The target was the histone-like DNA-binding protein.

Target sequence: MTITKEKIAFMLNAELGFSKSLCEEVVNAVFTNILDIAKEQKLILKNFGSFEVKHKNSRPGINFHTKSQITIEPKNILRFVPSAKLKALINEND

Starting binder sequence: SSSAIENELEKLFAKKLGPEKGRLIGRLVFNMLKIIAKSAAEELGVKIDEDESDEEILYKALRKLYKKNPDDAFAALSDFFNQ

All structures and binding changes were predicted by a model that assessed each variant's interface, and none was measured.

## Round 1: Gln83Glu

Gln83Glu caused a large fall in predicted affinity. At the binder's C-terminus, Gln83 had hydrogen-bonded to the backbone of target Ile3 and Lys5 and rested against Thr4. The variant could not be placed reliably on the target. Glutamate keeps the shape of glutamine but trades a hydrogen-bond donor for a negative charge, which may have suited this backbone poorly. The starting design remained the current lead.

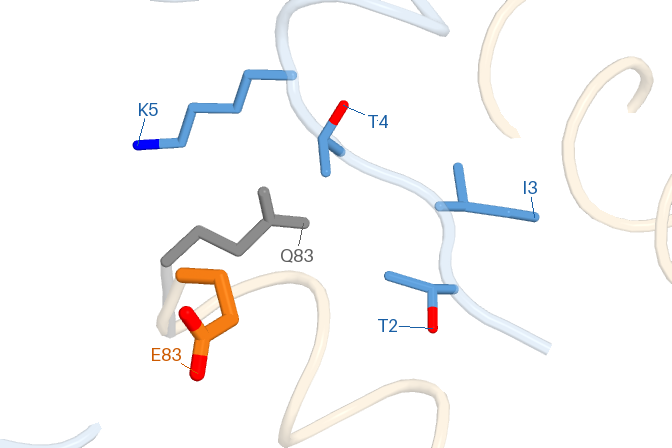
Gln83Glu beside target Thr2, Ile3, Thr4 and Lys5, with the old side chain gray, the new one orange and target residues blue. The close-ups each come from a single predicted structure, whose polar contacts are dashed; only those that persist from model to model count as bonds in the text.

## Round 2: Leu12Ile

Leu12Ile, in binder helix 1, raised predicted affinity and was carried forward. Both side chains lay against target Leu43, so the local contact did not explain the gain. Elsewhere, binder Leu33 reached target Phe51, while binder Lys67 lost a hydrogen bond to target Asn93, suggesting a small adjustment in fit.

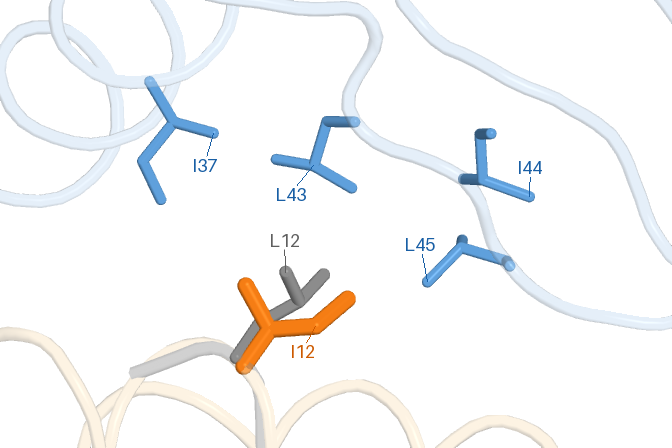
Leu12Ile among target Ile37, Leu43, Ile44 and Leu45.

## Round 3: Tyr66Glu + Phe80Gln

With Tyr66Glu + Phe80Gln, predicted affinity fell sharply, and the pair was dropped. In binder helix 3, Tyr66 had contacted target Ile90 and hydrogen-bonded to Asn91. In helix 4, binder Phe80 had sat among target Ile3, Thr4, Lys5, Ile8 and Phe31. No dependable binding mode emerged for the variant. Putting strongly polar groups against partly hydrophobic surfaces was a plausible cause, although neither mutation was isolated.

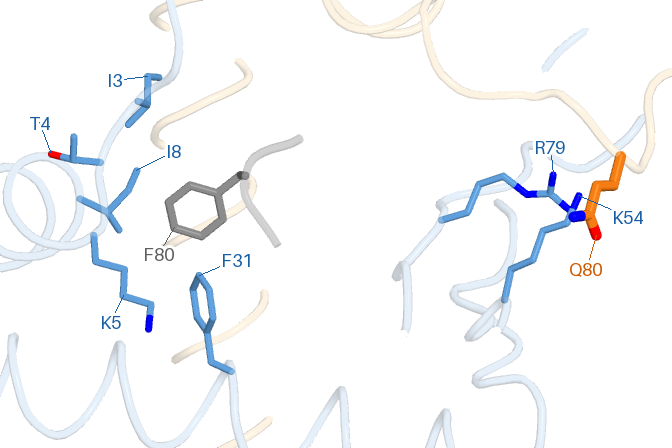
Phe80Gln near target Ile3, Lys5, Ile8 and Phe31, with the variant superimposed on the earlier design's pose.

## Round 4: Glu43Val

Glu43Val lowered predicted affinity steeply and was not kept. Glu43, in binder helix 2, had lain against target Met1, whereas the valine variant's position on the target was uncertain. A long acidic side chain may suit the target's N-terminus. Valine's weaker tendency to form helices could also have contributed.

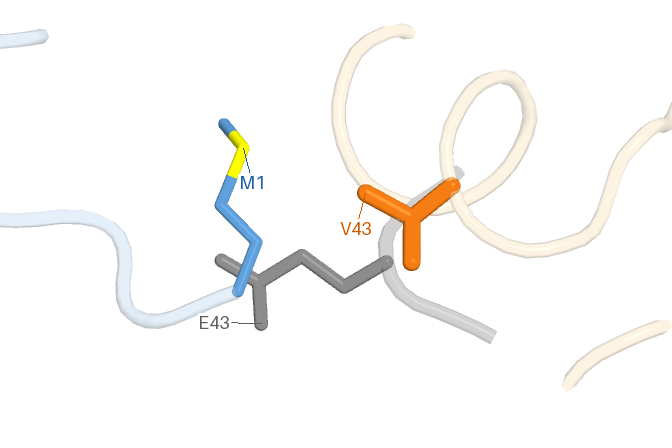
Glu43Val next to target Met1.

## Round 5: Glu43His + Phe74Trp + Phe81Asn

Glu43His + Phe74Trp + Phe81Asn left predicted affinity far below that of the current lead, which was retained. Binder Glu43 had touched target Met1. In helix 4, binder Phe74 had fitted against target Phe80, Pro82, Leu86 and Ile90, and binder Phe81 against target Phe31, Ile34, Phe51 and Leu78. The new complex was too uncertain for contacts to be assigned. Tryptophan may have crowded its site, or asparagine left a hydrophobic patch uncovered, but the three effects could not be separated.

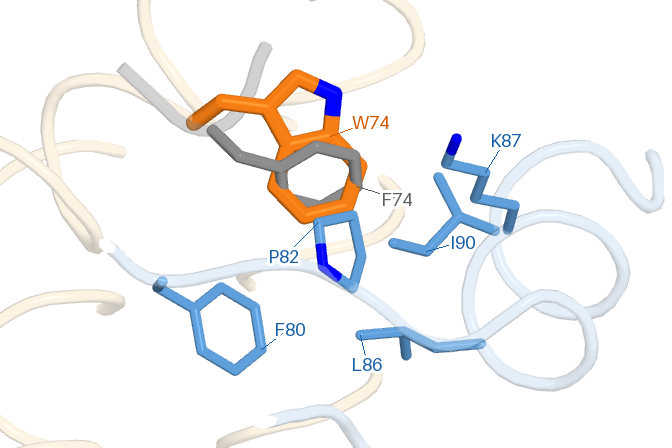
Phe74Trp with target Phe80, Pro82, Leu86, Lys87 and Ile90.

## Round 6: Phe74Leu + Phe80Ala

Phe74Leu + Phe80Ala produced a large drop in predicted affinity and was discarded. The pair removed the binder rings that had covered target Phe80, Pro82, Leu86 and Ile90 at one site, and Ile3, Ile8 and Phe31 at another. The model found no convincing arrangement for the variant. The combined loss of hydrophobic surface from helix 4 was a likely reason, though either mutation could have dominated.

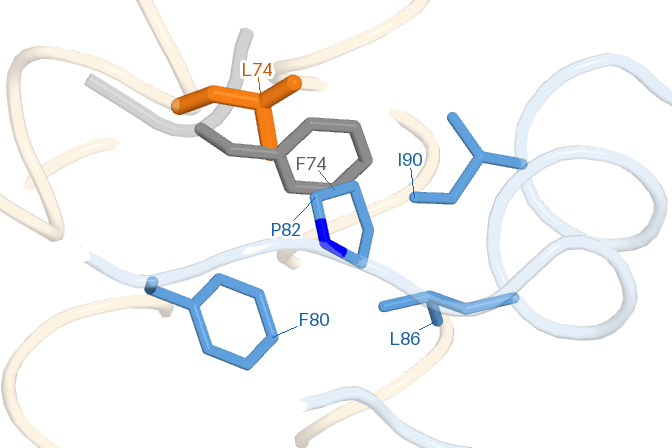
Phe74Leu with target Phe80, Pro82, Leu86 and Ile90.

## Round 7: Leu9Phe + Tyr66Leu

After Leu9Phe + Tyr66Leu, predicted affinity was much lower, and the current lead stood. Binder Leu9, in helix 1, had met target Leu45, while binder Tyr66 had engaged target Ile90 and Asn91. The variant had no reliable placement. Phenylalanine might have been too bulky at position 9, and leucine lacked tyrosine's reach and hydroxyl group, but the share of each was unknown.

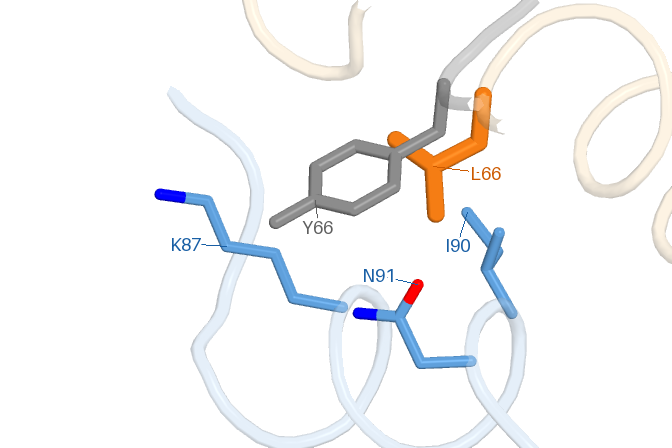
Tyr66Leu near target Lys87, Ile90 and Asn91.

## Round 8: Glu8Ala + Leu9Tyr

Glu8Ala + Leu9Tyr greatly reduced predicted affinity, so neither mutation was retained. Binder Glu8 and Leu9 had both leaned on Leu45 in a target strand, and their replacements' contacts could not be established. This second fall with an aromatic residue at position 9 suggested limited room there, although both variants carried another mutation.

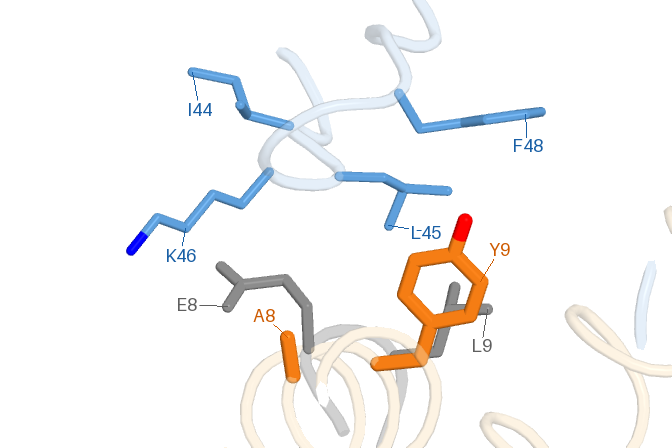
Glu8Ala + Leu9Tyr alongside target Ile44, Leu45, Lys46 and Phe48.

## Round 9: Ile25Leu + Val29Ala

With Ile25Leu + Val29Ala in binder helix 2, predicted affinity rose, and both joined Leu12Ile in the current lead. Binder Ile25 had only grazed target Val30, whereas leucine lay across Ala29, Val30 and Asn33 of that target helix. At binder position 29, alanine kept valine's contact with target Val30 but gave up Ile34.

Binder Lys16 also gained a hydrogen bond to target Asn33 and a salt bridge with Asp36, while binder Leu33 left target Phe51. Redistributing side-chain bulk may have let the helices nest better.

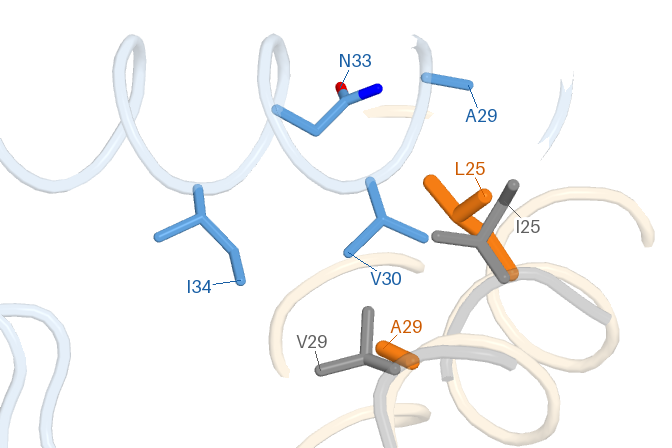
Ile25Leu + Val29Ala facing target Ala29, Val30, Asn33 and Ile34.

## Round 10: Leu28Gly + Asn31Leu + Lys60Glu

Leu28Gly + Asn31Leu + Lys60Glu brought a large rise in predicted affinity, and all three were carried forward. In helix 2, binder Asn31 had scarcely reached target Leu12 and Glu15, but leucine made hydrophobic contact with target Leu12 and Leu16. Binder Gly28 lost most of its predecessor's contact with target Val26. Binder Leu24 and Leu25 now met that valine, and Leu24 also reached target Phe18. Binder position 60 made no consistent contact before or after.

Some contacts disappeared, including that of binder Leu25 with target Asn33. Less bulk at position 28 and a nonpolar residue at 31 may together have seated helix 2 more closely, but no mutation could be credited alone.

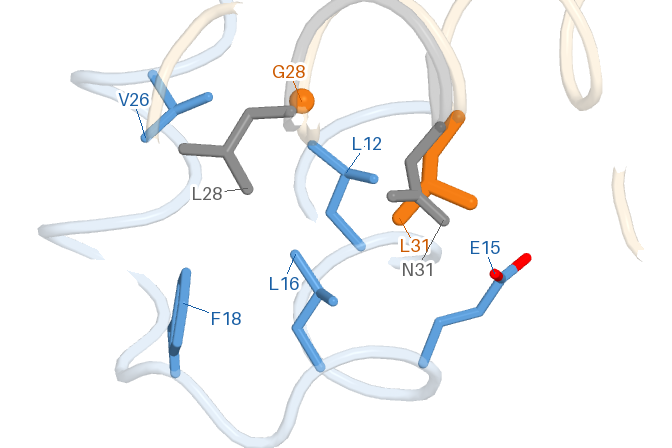
Leu28Gly + Asn31Leu near target Leu12, Glu15, Leu16, Phe18 and Val26.

## Round 11: Ser78Val + Phe80Pro

Ser78Val + Phe80Pro left predicted affinity essentially unchanged and was not adopted. Binder Ser78 had touched target Arg79 and hydrogen-bonded to the backbone of target Phe80. Valine lost that bond but contacted target Phe51, Leu78, Arg79 and Phe80. Binder Pro80 kept target Phe31 and exchanged Ile3, Lys5 and Ile8 for Thr2. The added packing at position 78 may have offset the losses.

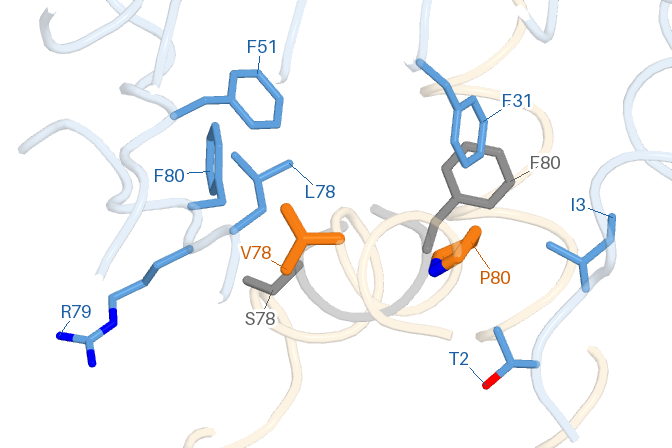
Ser78Val + Phe80Pro with target Thr2, Phe31, Phe51, Leu78, Arg79 and Phe80.

## Round 12: Phe80Ile

Phe80Ile had little effect on predicted affinity, and the current lead kept its phenylalanine. Isoleucine preserved the contacts with target Ile3, Ile8 and Phe31, and met Thr4 instead of Lys5. Binder Met32 gained target Leu12 and Phe31, while binder Ile35 lost target Ile8. An aromatic ring therefore seemed unnecessary at binder position 80 when another nonpolar side chain took its place.

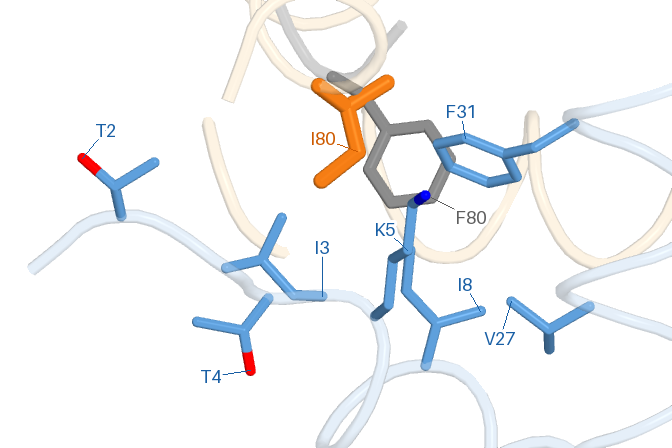
Phe80Ile among target Ile3, Thr4, Lys5, Ile8 and Phe31.

## Round 13: Ile5Val + Glu8Asp + Lys34Ala

Under Ile5Val + Glu8Asp + Lys34Ala, predicted affinity held steady, and the mutations were set aside. Binder Val5 still reached target Phe48. Binder Glu8 had rested on target Lys46, whereas aspartate touched Leu45 and hydrogen-bonded to the Lys46 backbone. In helix 2, Lys34Ala removed a salt bridge with target Glu15. Either that bridge contributed little or other changes compensated for it.

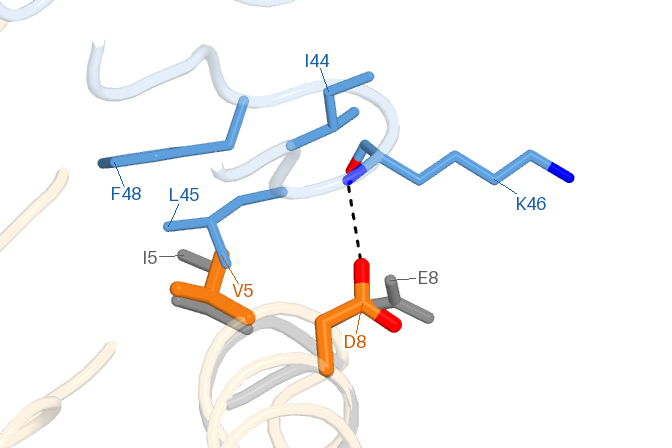
Ile5Val + Glu8Asp beside target Ile44, Leu45, Lys46 and Phe48.

## Round 14: Val46Phe

Val46Phe made no appreciable difference to predicted affinity and was not carried forward. Neither residue at this binder loop position contacted the target consistently, which probably explained the tolerance. New contacts elsewhere, including binder Tyr59 with target Leu89, brought no evident benefit.

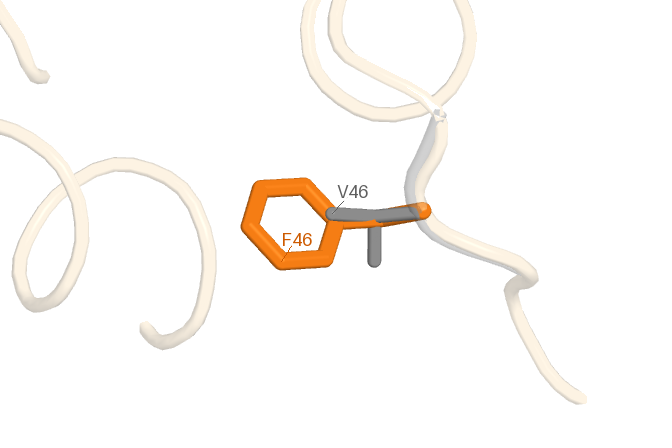
Val46Phe, with no target residue close enough to be drawn.

## Round 15: Gly28Pro

With Gly28Pro, predicted affinity stayed level, so glycine remained. Binder Gly28 had only brushed target Val26 and Val30, while proline settled against Leu16 and Val26. Binder Arg27 also reached target Leu16. The compact ring appeared to fit, though proline's tendency to strain a helix may have cancelled the extra packing.

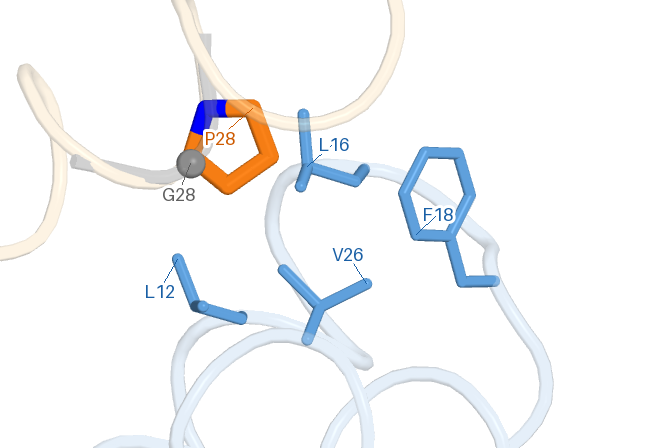
Gly28Pro near target Leu12, Leu16, Phe18 and Val26.

## Round 16: Phe13Val + Leu25Lys

Phe13Val + Leu25Lys sent predicted affinity sharply down and was rejected. In helix 1, binder Phe13 had covered target Asn33, Ile34 and Ile37, whereas valine only skimmed Val30 and Asn33. Binder Lys25 kept target Val26 but lost Ala29 and Val30. The hydrogen bond from binder Lys16 to target Asn33 also disappeared. Poorer hydrophobic coverage of this target helix was the likely cause, with neither mutation tested alone.

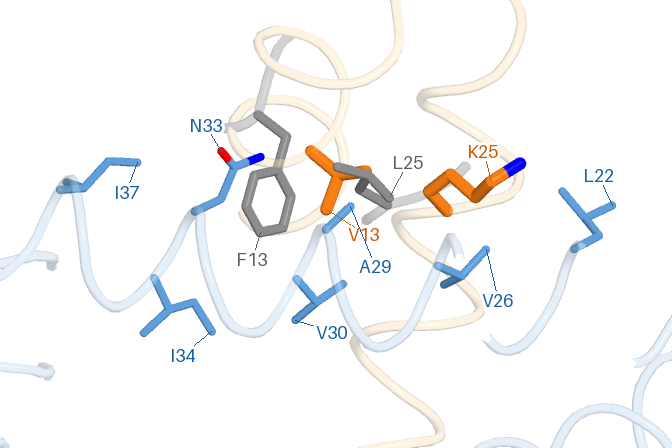
Phe13Val + Leu25Lys along target Val26, Ala29, Val30, Asn33, Ile34 and Ile37.

## Round 17: Met32Trp + Asp79Asn

Met32Trp + Asp79Asn lowered predicted affinity, leaving the current lead in place. In binder helix 2, tryptophan retained methionine's contacts with target Ile8, Val27 and Val30 and added Phe31. Binder Asn79 lost aspartate's marginal contact with target Thr2. Despite some gains elsewhere, binder Ile35, Ser39 and Phe81 parted from target Ile8, Ile3 and Phe51, respectively. The large indole may have disturbed neighboring packing, though an effect of Asp79Asn could not be excluded.

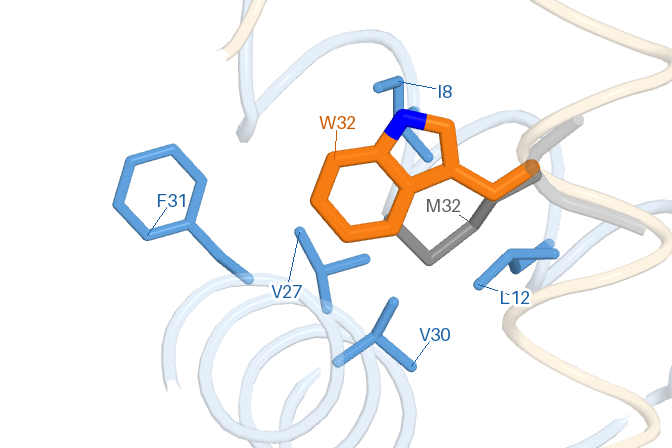
Met32Trp among target Ile8, Leu12, Val27, Val30 and Phe31.

## Final design

The best design came from round 10 and carried Leu12Ile + Ile25Leu + Leu28Gly + Val29Ala + Asn31Leu + Lys60Glu. Its predicted affinity was far above that of the starting design, and its interface was modelled with confidence.

Final binder sequence: SSSAIENELEKIFAKKLGPEKGRLLGRGAFLMLKIIAKSAAEELGVKIDEDESDEEILYEALRKLYKKNPDDAFAALSDFFNQ

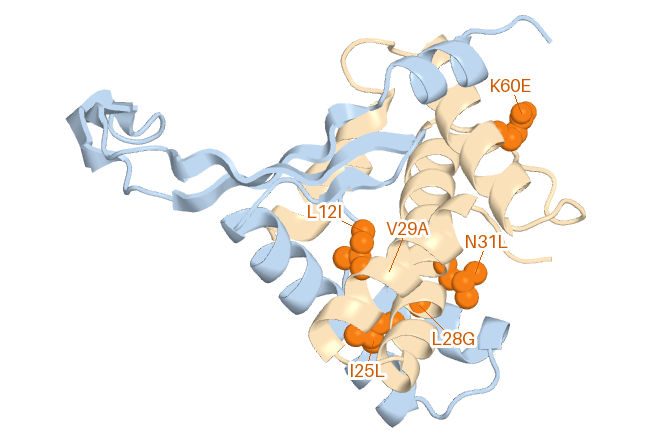
The whole final complex, with the target pale blue, the binder pale orange and side chains that differ from the start as orange spheres.

## What the predictions favored

The predictions favored broad, closely fitted hydrophobic coverage of the target's helices. In binder helix 2, this meant leucines at 24, 25 and 31 against target Leu12, Leu16, Phe18, Val26 and Val30, compact residues at 28 and 29, and a flexible methionine at 32. In helix 1, it meant aliphatic Leu9 and Ile12 against target Leu45 and Leu43, and a large nonpolar Phe13 over target Ile34 and Ile37. Binder Lys16 added polar links to target Asn33 and Asp36.

Binder Tyr66, Phe74 and Phe81 appeared to be aromatic anchors, although they were changed only in combinations. Single mutations supported keeping binder Glu43 and Gln83, both hydrogen-bonded to the target's N-terminal backbone. Binder position 80 accepted isoleucine, and loop position 46 accepted phenylalanine.

The predictions argued most directly against valine at binder position 43 and glutamate at 83. With less certainty about individual causes, they also disfavored aromatic bulk at 9 or 32, smaller side chains at 13, 66 or 74, and charged or strongly polar replacements at 25, 66, 80 or 81.